Side-chain recognition between a minibinder and a tetratricopeptide repeat protein

The target was a tetratricopeptide repeat protein: MNIEALECMLAAGKDGALLCFGLGKGWLDAGNPVRAATHLGRCVVLDPQYSAAWKLLGKAWLASGQPQAAREAWQRGLSVAGSKGDQQARKEMQVFLRRLDREQADLAKAG

The starting minibinder was: SIDEIVKIFKKMSRKEQIKFLQESAQKALELGRGKGKNDPAVQDFIPNKMKLALRLYADGLIDESEPEVKEVVDKLGPAILEAAA

This is the structural model for those sequences.
């Protein structure tokens, strides 16, 4: 995704939710999960029914070192995906949540 | 509307989907460099193609691991920046 072009479209008043999703993905791909989480957070405020945005938001929070925020995003995304019948997104976020719970339990044991 | 275009896109074969995306990107580049880029209708066309690509990506219907899809997305960004200049 071309981040500069998406920023230009957003500044010109184009569709905010979809552009925020694109910016979030772009910053994740560029290795800046903090900026990605900012844009994806706005995306789910503007359109809370997009399962893909909740999925990426959780990934961005986890990559930012914020595992509790990641859990909350994926729990919200599970509810949204379930209500929309998006079984693929639901299964993916279930896997992410199970992995997160294992990693948190391992850290607690190690610490 | 984007929703109607997505419904049509889902009914296409994979070969037809790639051709549709390639033709859309090529037209965006031509309009971005062509004599009509200051036309208000043309100025909306190019951003709407980027929105469609984003929507298709968000819905899981395309991804950039496919070289043909990546090429299309890579053409849309420069076209938008040129039209905004």
């Amino acid at each position: 995704m071309n981040i500069e072009a998406l920023e230009c479209m957003l500044a010109a008043g184009k569709d905010g939710a979809l552009l925020c999703f694109g910016l979030g993905k772009g910053w994740l791909d560029a290795g800046n999960p903090v900026r990605a989480a900012t844009h994806l957070g706005r995306c789910v405020v503007l359109d809370p029914q997009y399962s893909a945005a909740w999925k990426l938001l959780g990934k961005a929070w986890l990559a930012s070192g914020q595992p509790q925020a990641a859990r909350e995003a994926w729990q919200r995304g599970l509810s949204v995906a379930g209500s929309k019948g998006d079984q693929q997104a639901r299964k993916e976020m279930q896997v992410f949540l199970r992995r997160l719970d294992r990693e948190q339990a391992d850290l607690a044991k190690a610490g | 509307s984007i929703d109607e275009i997505v419904k049509i896109f889902k009914k296409m074969s994979r070969k037809e989907q790639i051709k549709f995306l390639q033709e859309s990107a090529q037209k965006a580049l031509e309009l971005g460099r062509g004599k009509g880029k200051n036309d208000p209708a043309v100025q909306d066309f190019i951003p709407n193609k980027m929105k469609l690509a984003l929507r298709l990506y968000a819905d899981g219907l395309i991804d950039e691991s496919e070289p043909e899809v990546k090429e299309v997305v890579d053409k849309l960004g420069p076209a938008i920046l040129e039209a905004a200049a």

All structures and binding effects described here were predicted by computation, and none was measured.

The first candidate, Lys51Leu in the binder's third helix, was predicted to boost binding. Lysine had rested against target Met9 and Lys14; leucine kept Met9 and exchanged Lys14 for Leu18 and Leu19. A nonpolar side chain probably suited this greasy patch better than a positive charge beside another lysine. This design became the running best.

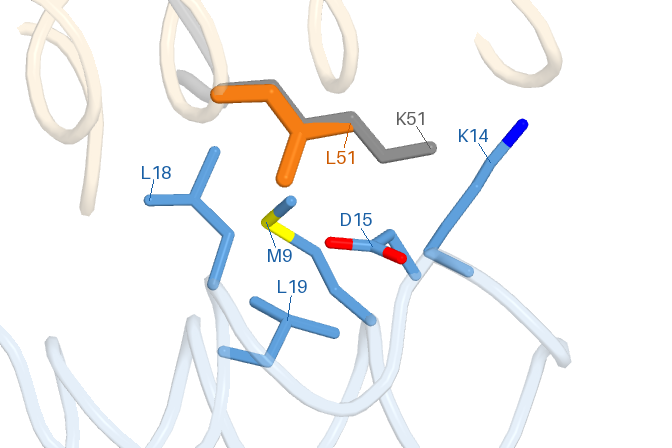
Lys51Leu, with the old side chain in gray, the new one in orange, and target Met9, Lys14, Leu18 and Leu19 in blue. Each close-up shows one of several predicted models, with close polar atoms joined by dashes; only those that persist from model to model count as bonds in the text.

Tyr57Phe, farther along that helix, left predicted binding about the same and was not kept. Without its hydroxyl, the ring moved from target Phe21 and Lys25 to Met1, while binder Leu51 lost target Leu19. The exchange appeared roughly even.

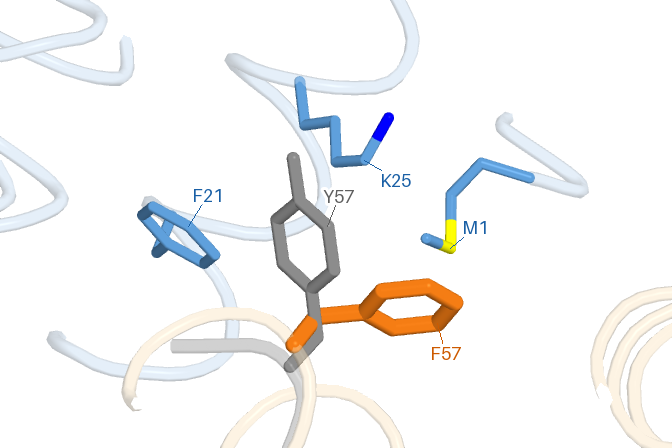
Tyr57Phe beside target Met1, Phe21 and Lys25.

Gln43Phe, also in the third helix, made little difference to predicted binding. Glutamine had only grazed target Lys14, and phenylalanine settled against target Ala12, perhaps too small a surface to reward a large ring. Glutamine stayed.

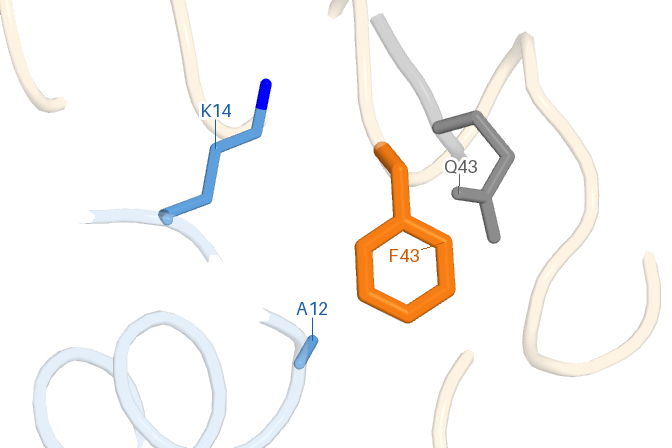
Gln43Phe beside target Ala12 and Lys14.

In the fourth helix, Leu81Ala was predicted to diminish binding. Leucine had covered target Glu4 and Ala5, whereas alanine scarcely reached Asn2 and Ala5. New contacts from binder Pro47 to target Met9 and binder Ala84 to target Cys8 apparently did not compensate, and leucine was retained.

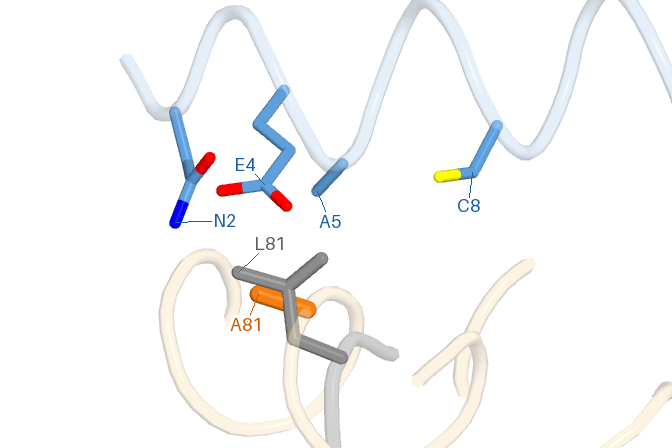
Leu81Ala with target Asn2, Glu4, Ala5 and Cys8.

Leu54Ser, in the third helix, was predicted to diminish binding sharply and was dropped. Leucine had nestled among target Met1, Leu18 and Gly22, a nonpolar site that small, polar serine would probably fill poorly. The candidate could not be placed reliably on the target, so its contacts were unknown.

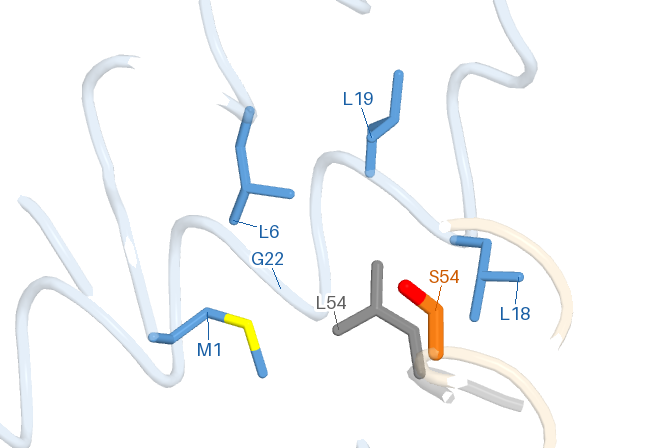
Leu54Ser superimposed on the earlier design's pose, with target Met1, Leu18 and Gly22.

Leu54Tyr was likewise predicted to diminish binding greatly, and gave no dependable bound arrangement. Together with the serine result, this suggested a site selective for both size and nonpolar character. The running best was unchanged.

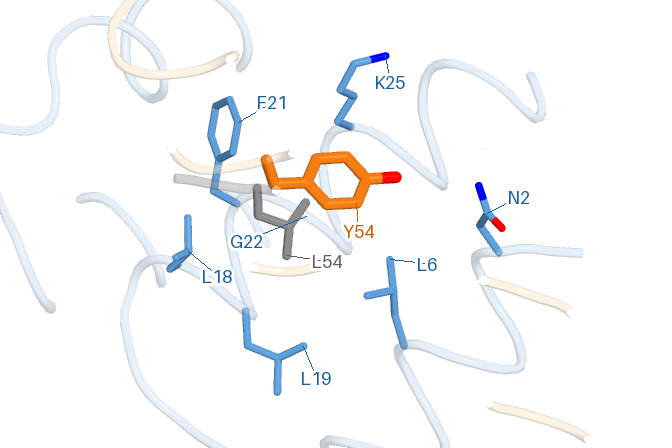
Leu54Tyr among target Leu6, Leu18, Leu19 and Gly22.

At the next position, Arg55His was predicted to diminish binding severely and was set aside. Arginine had only brushed target Leu18 in the running best, and the histidine complex was too uncertain to interpret. The contacts did not explain so large a loss.

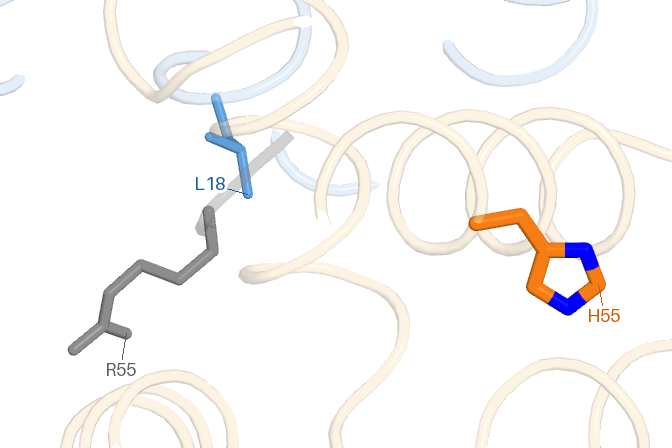
Arg55His superimposed on the earlier design's pose, with target Leu18.

Val73Phe, in the fourth helix, brought a large predicted boost to binding. Both side chains lay against target Met1, but the broad aromatic ring plausibly covered the flexible methionine more fully. Elsewhere, binder Ile80 gained target Cys8 and binder Leu51 lost target Leu19. The change joined Lys51Leu in the running best.

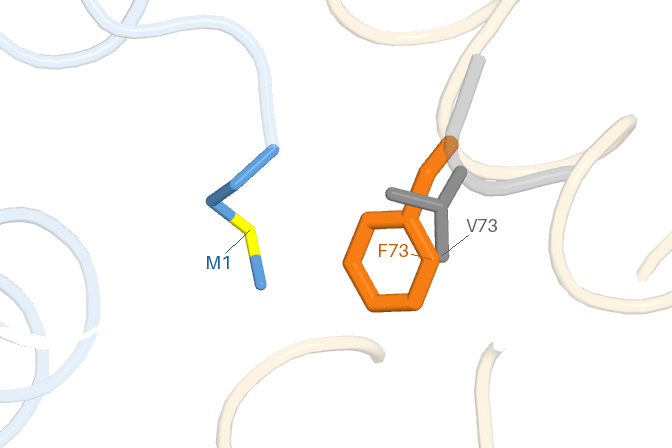
Val73Phe beside target Met1.

Reversing a charge in the third helix with Asp44Lys had no clear effect on predicted binding. Aspartate had formed a salt bridge with target Lys14 in the starting design but hardly touched it in the running best, so there may have been little to lose. The new lysine found no lasting partner and was not adopted.

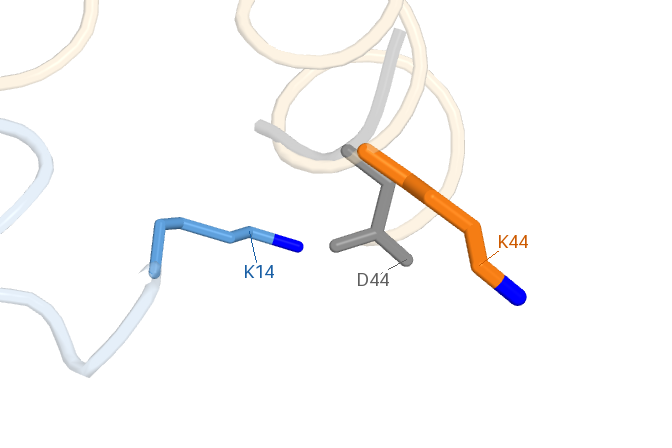
Asp44Lys beside target Lys14.

With Ile80Val in the fourth helix, predicted binding held steady. Valine, one carbon smaller, preserved the contacts with target Ala5 and Met9 and gave up Cys8, which suggested that the cysteine contact mattered little. Isoleucine remained.

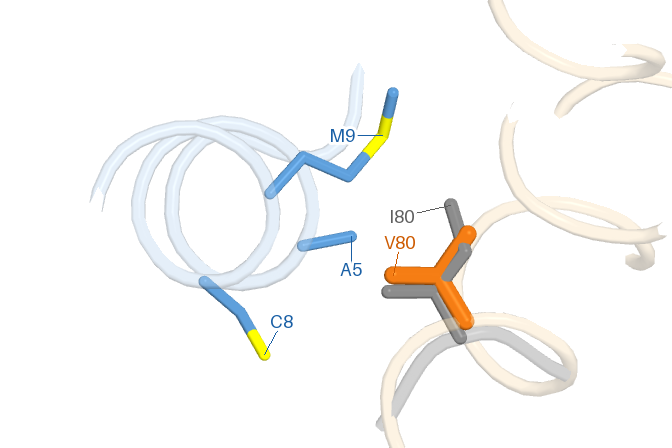
Ile80Val with target Ala5, Cys8 and Met9.

Tyr57Leu was predicted to boost binding. Leucine met the same target residues as tyrosine, Phe21 and Lys25, so these contacts did not require a ring. Binder Arg55 gained target Tyr50, while binder Leu51 and Leu54 lost target Leu18 and Gly22, respectively. The smaller side chain may have let the helix settle differently. It was carried into the running best.

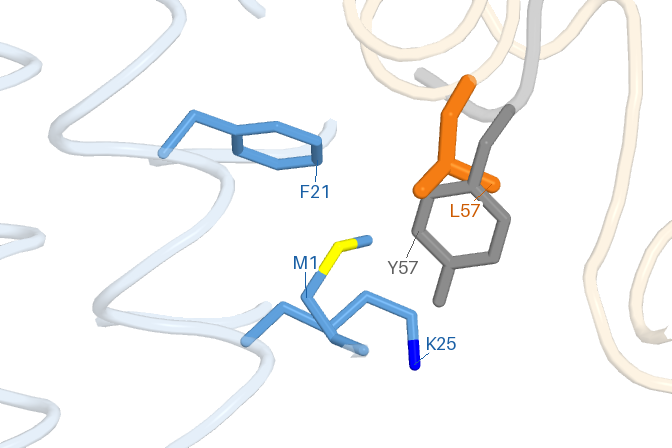
Tyr57Leu with target Met1, Phe21 and Lys25.

Asp59Phe, late in the third helix, was predicted to diminish binding and was discarded. Aspartate had formed a salt bridge with target Lys84, whereas phenylalanine made no persistent contact. Binder Arg55 traded target Tyr50 for a salt bridge with target Asp15, and binder Glu64, in a loop, gained a hydrogen bond to the backbone of target Met1. Losing the Lys84 pairing probably outweighed these additions.

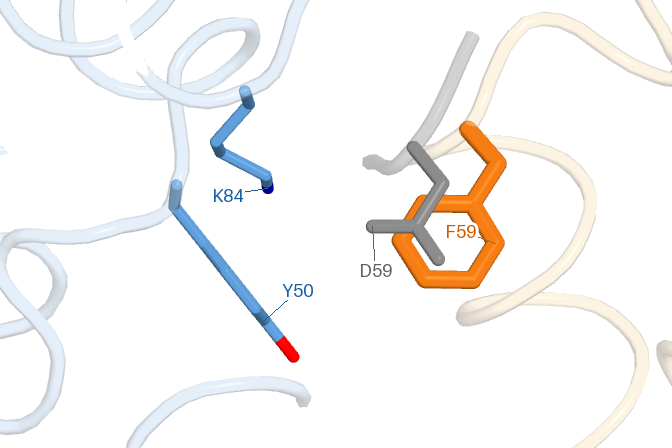
Asp59Phe with target Tyr50 and Lys84.

Predicted binding was diminished by Leu57Ile, although both isomers touched target Phe21 and Lys25. Binder Leu51 regained target Leu18 and binder Glu64 engaged target Met1, but binder Arg55 lost target Tyr50. Isoleucine branches closer to the backbone, a shape that may have fitted this helical position less well. Leucine stayed.

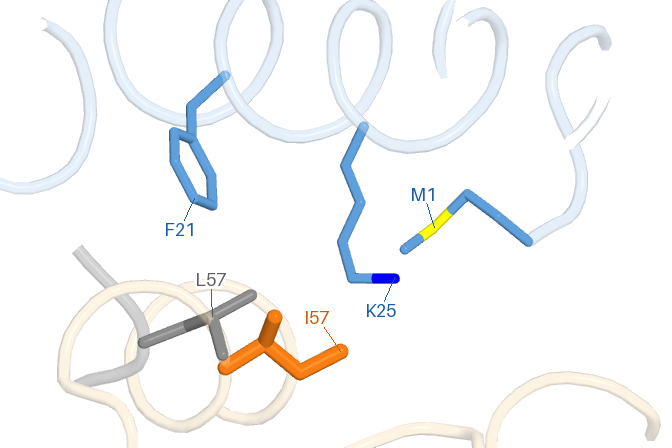
Leu57Ile beside target Met1, Phe21 and Lys25.

Leu54Tyr, tried on the updated running best, was again predicted to diminish binding greatly. Leucine's contacts with target Met1, Leu18 and Leu19 gave way to contacts with Leu6 and Gly22 and a hydrogen bond to Asn2. Binder Met50, Arg55 and Leu57 lost target Leu6, Tyr50 and Phe21, respectively, as though the bulky ring had disturbed the seating of the helix. The change was dropped.

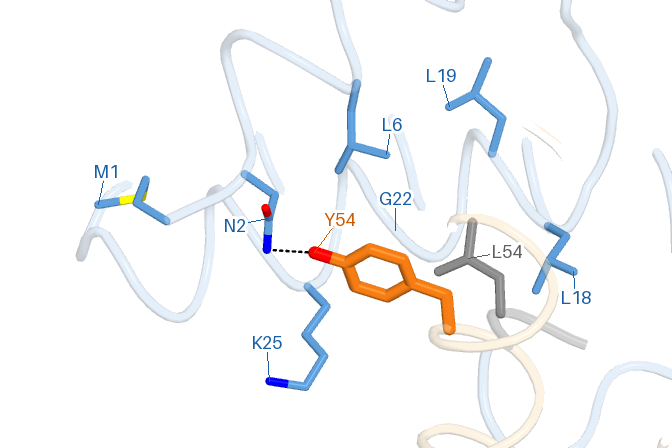
Leu54Tyr among target Met1, Asn2, Leu6, Leu18, Leu19 and Gly22.

Leu81His was predicted to diminish binding and was not kept. Histidine still lay against target Glu4 and Ala5 and added a hydrogen bond to the Ala5 backbone. Binder Glu64 also bonded to the target Met1 backbone, while binder Arg55 lost target Tyr50. The new bonds may not have repaid the cost of stripping water from a polar ring.

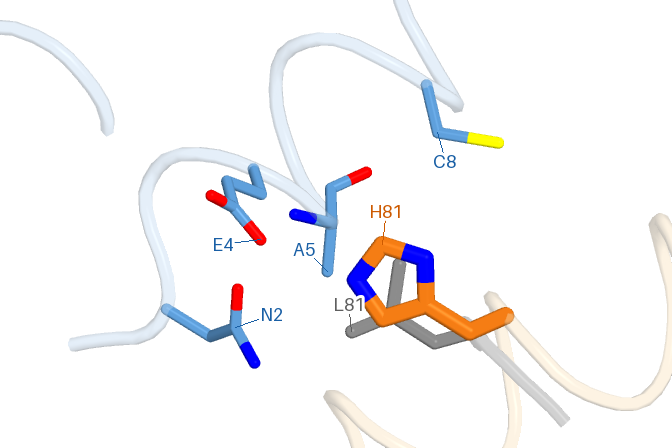
Leu81His with target Asn2, Glu4, Ala5 and Cys8.

For Met50Ser, in the third helix, the prediction was greatly diminished binding. Methionine had spanned target Leu6 and Met9, but serine reached only Met9. Binder Arg55 and Leu57 also lost target Tyr50 and Phe21, although binder Leu51 gained target Leu18 and binder Glu64 bonded to the target Met1 backbone. The long nonpolar side chain seemed to support packing beyond its own site, and it was retained.

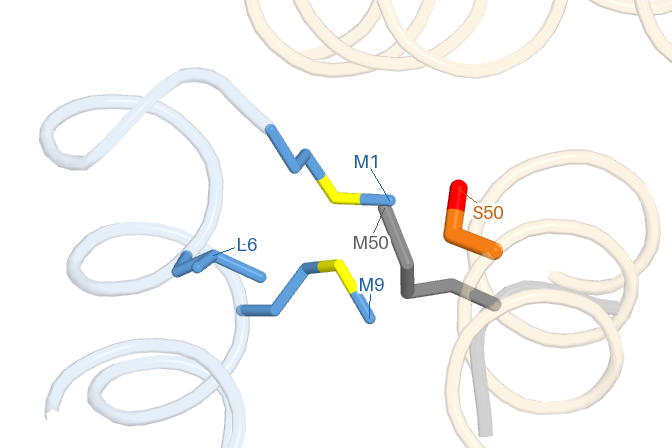
Met50Ser with target Met1, Leu6 and Met9.

Leu81Ala, repeated in the newer background, was once more predicted to diminish binding. Alanine held neither target Glu4 nor Ala5, and binder Arg55 and Ala58 both lost target Tyr50. Gains between binder Leu54 and target Gly22, and between binder Glu64 and the target Met1 backbone, apparently fell short of replacing them. The running best stood.

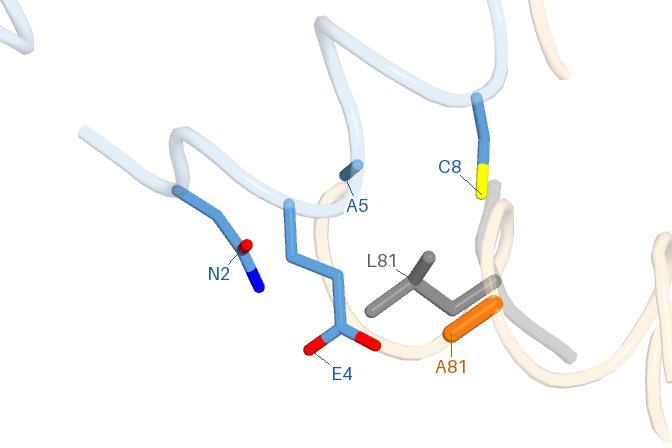
Leu81Ala beside target Asn2, Glu4, Ala5 and Cys8.

Asp59Pro was predicted to diminish binding steeply and was rejected. No trustworthy complex emerged. Like phenylalanine, proline removed the charge that paired with target Lys84, but it also lacks the backbone hydrogen that helices use for bonding, so local distortion may have added to the loss.

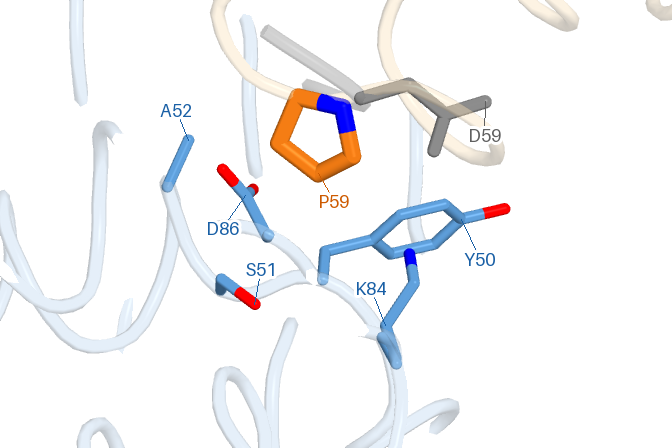
Asp59Pro superimposed on the earlier design's pose, with target Tyr50, Ala52, Lys84 and Asp86.

The best design overall combined Lys51Leu, Tyr57Leu and Val73Phe, which together were predicted to boost binding greatly over the start, with a confidently modelled interface. Its sequence was: SIDEIVKIFKKMSRKEQIKFLQESAQKALELGRGKGKNDPAVQDFIPNKMLLALRLLADGLIDESEPEVKEVFDKLGPAILEAAA

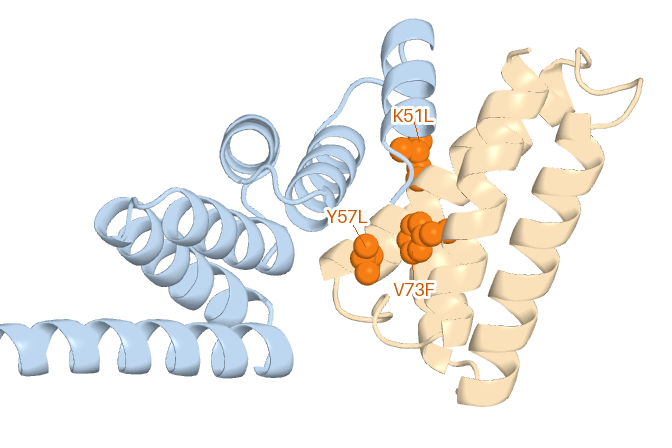
The final complex, with the target in pale blue, the binder in pale orange, and the side chains that differed from the start as orange spheres.

The predictions favored a closely fitted nonpolar face on the binder's third helix: long Met50 against target Leu6 and Met9, Leu51 against target Met9 and Leu19, and Leu54 among target Met1, Leu18 and Leu19. At binder position 57, facing target Phe21 and Lys25, they preferred leucine to isoleucine or an aromatic ring. On the fourth helix they favored aromatic Phe73 over target Met1 and Leu81 against target Glu4 and Ala5, while position 80 accepted isoleucine or valine.

Among the binder's charged residues, the predictions favored keeping Arg55 and the pairing of Asp59 with target Lys84, whereas position 44 tolerated charge reversal. They argued against small side chains at binder positions 50, 54 and 81, tyrosine at 54, histidine at 55 or 81, and phenylalanine or proline at 59. At positions 54 and 81, they favored leucine's nonpolar fit even over replacements that added a hydrogen bond.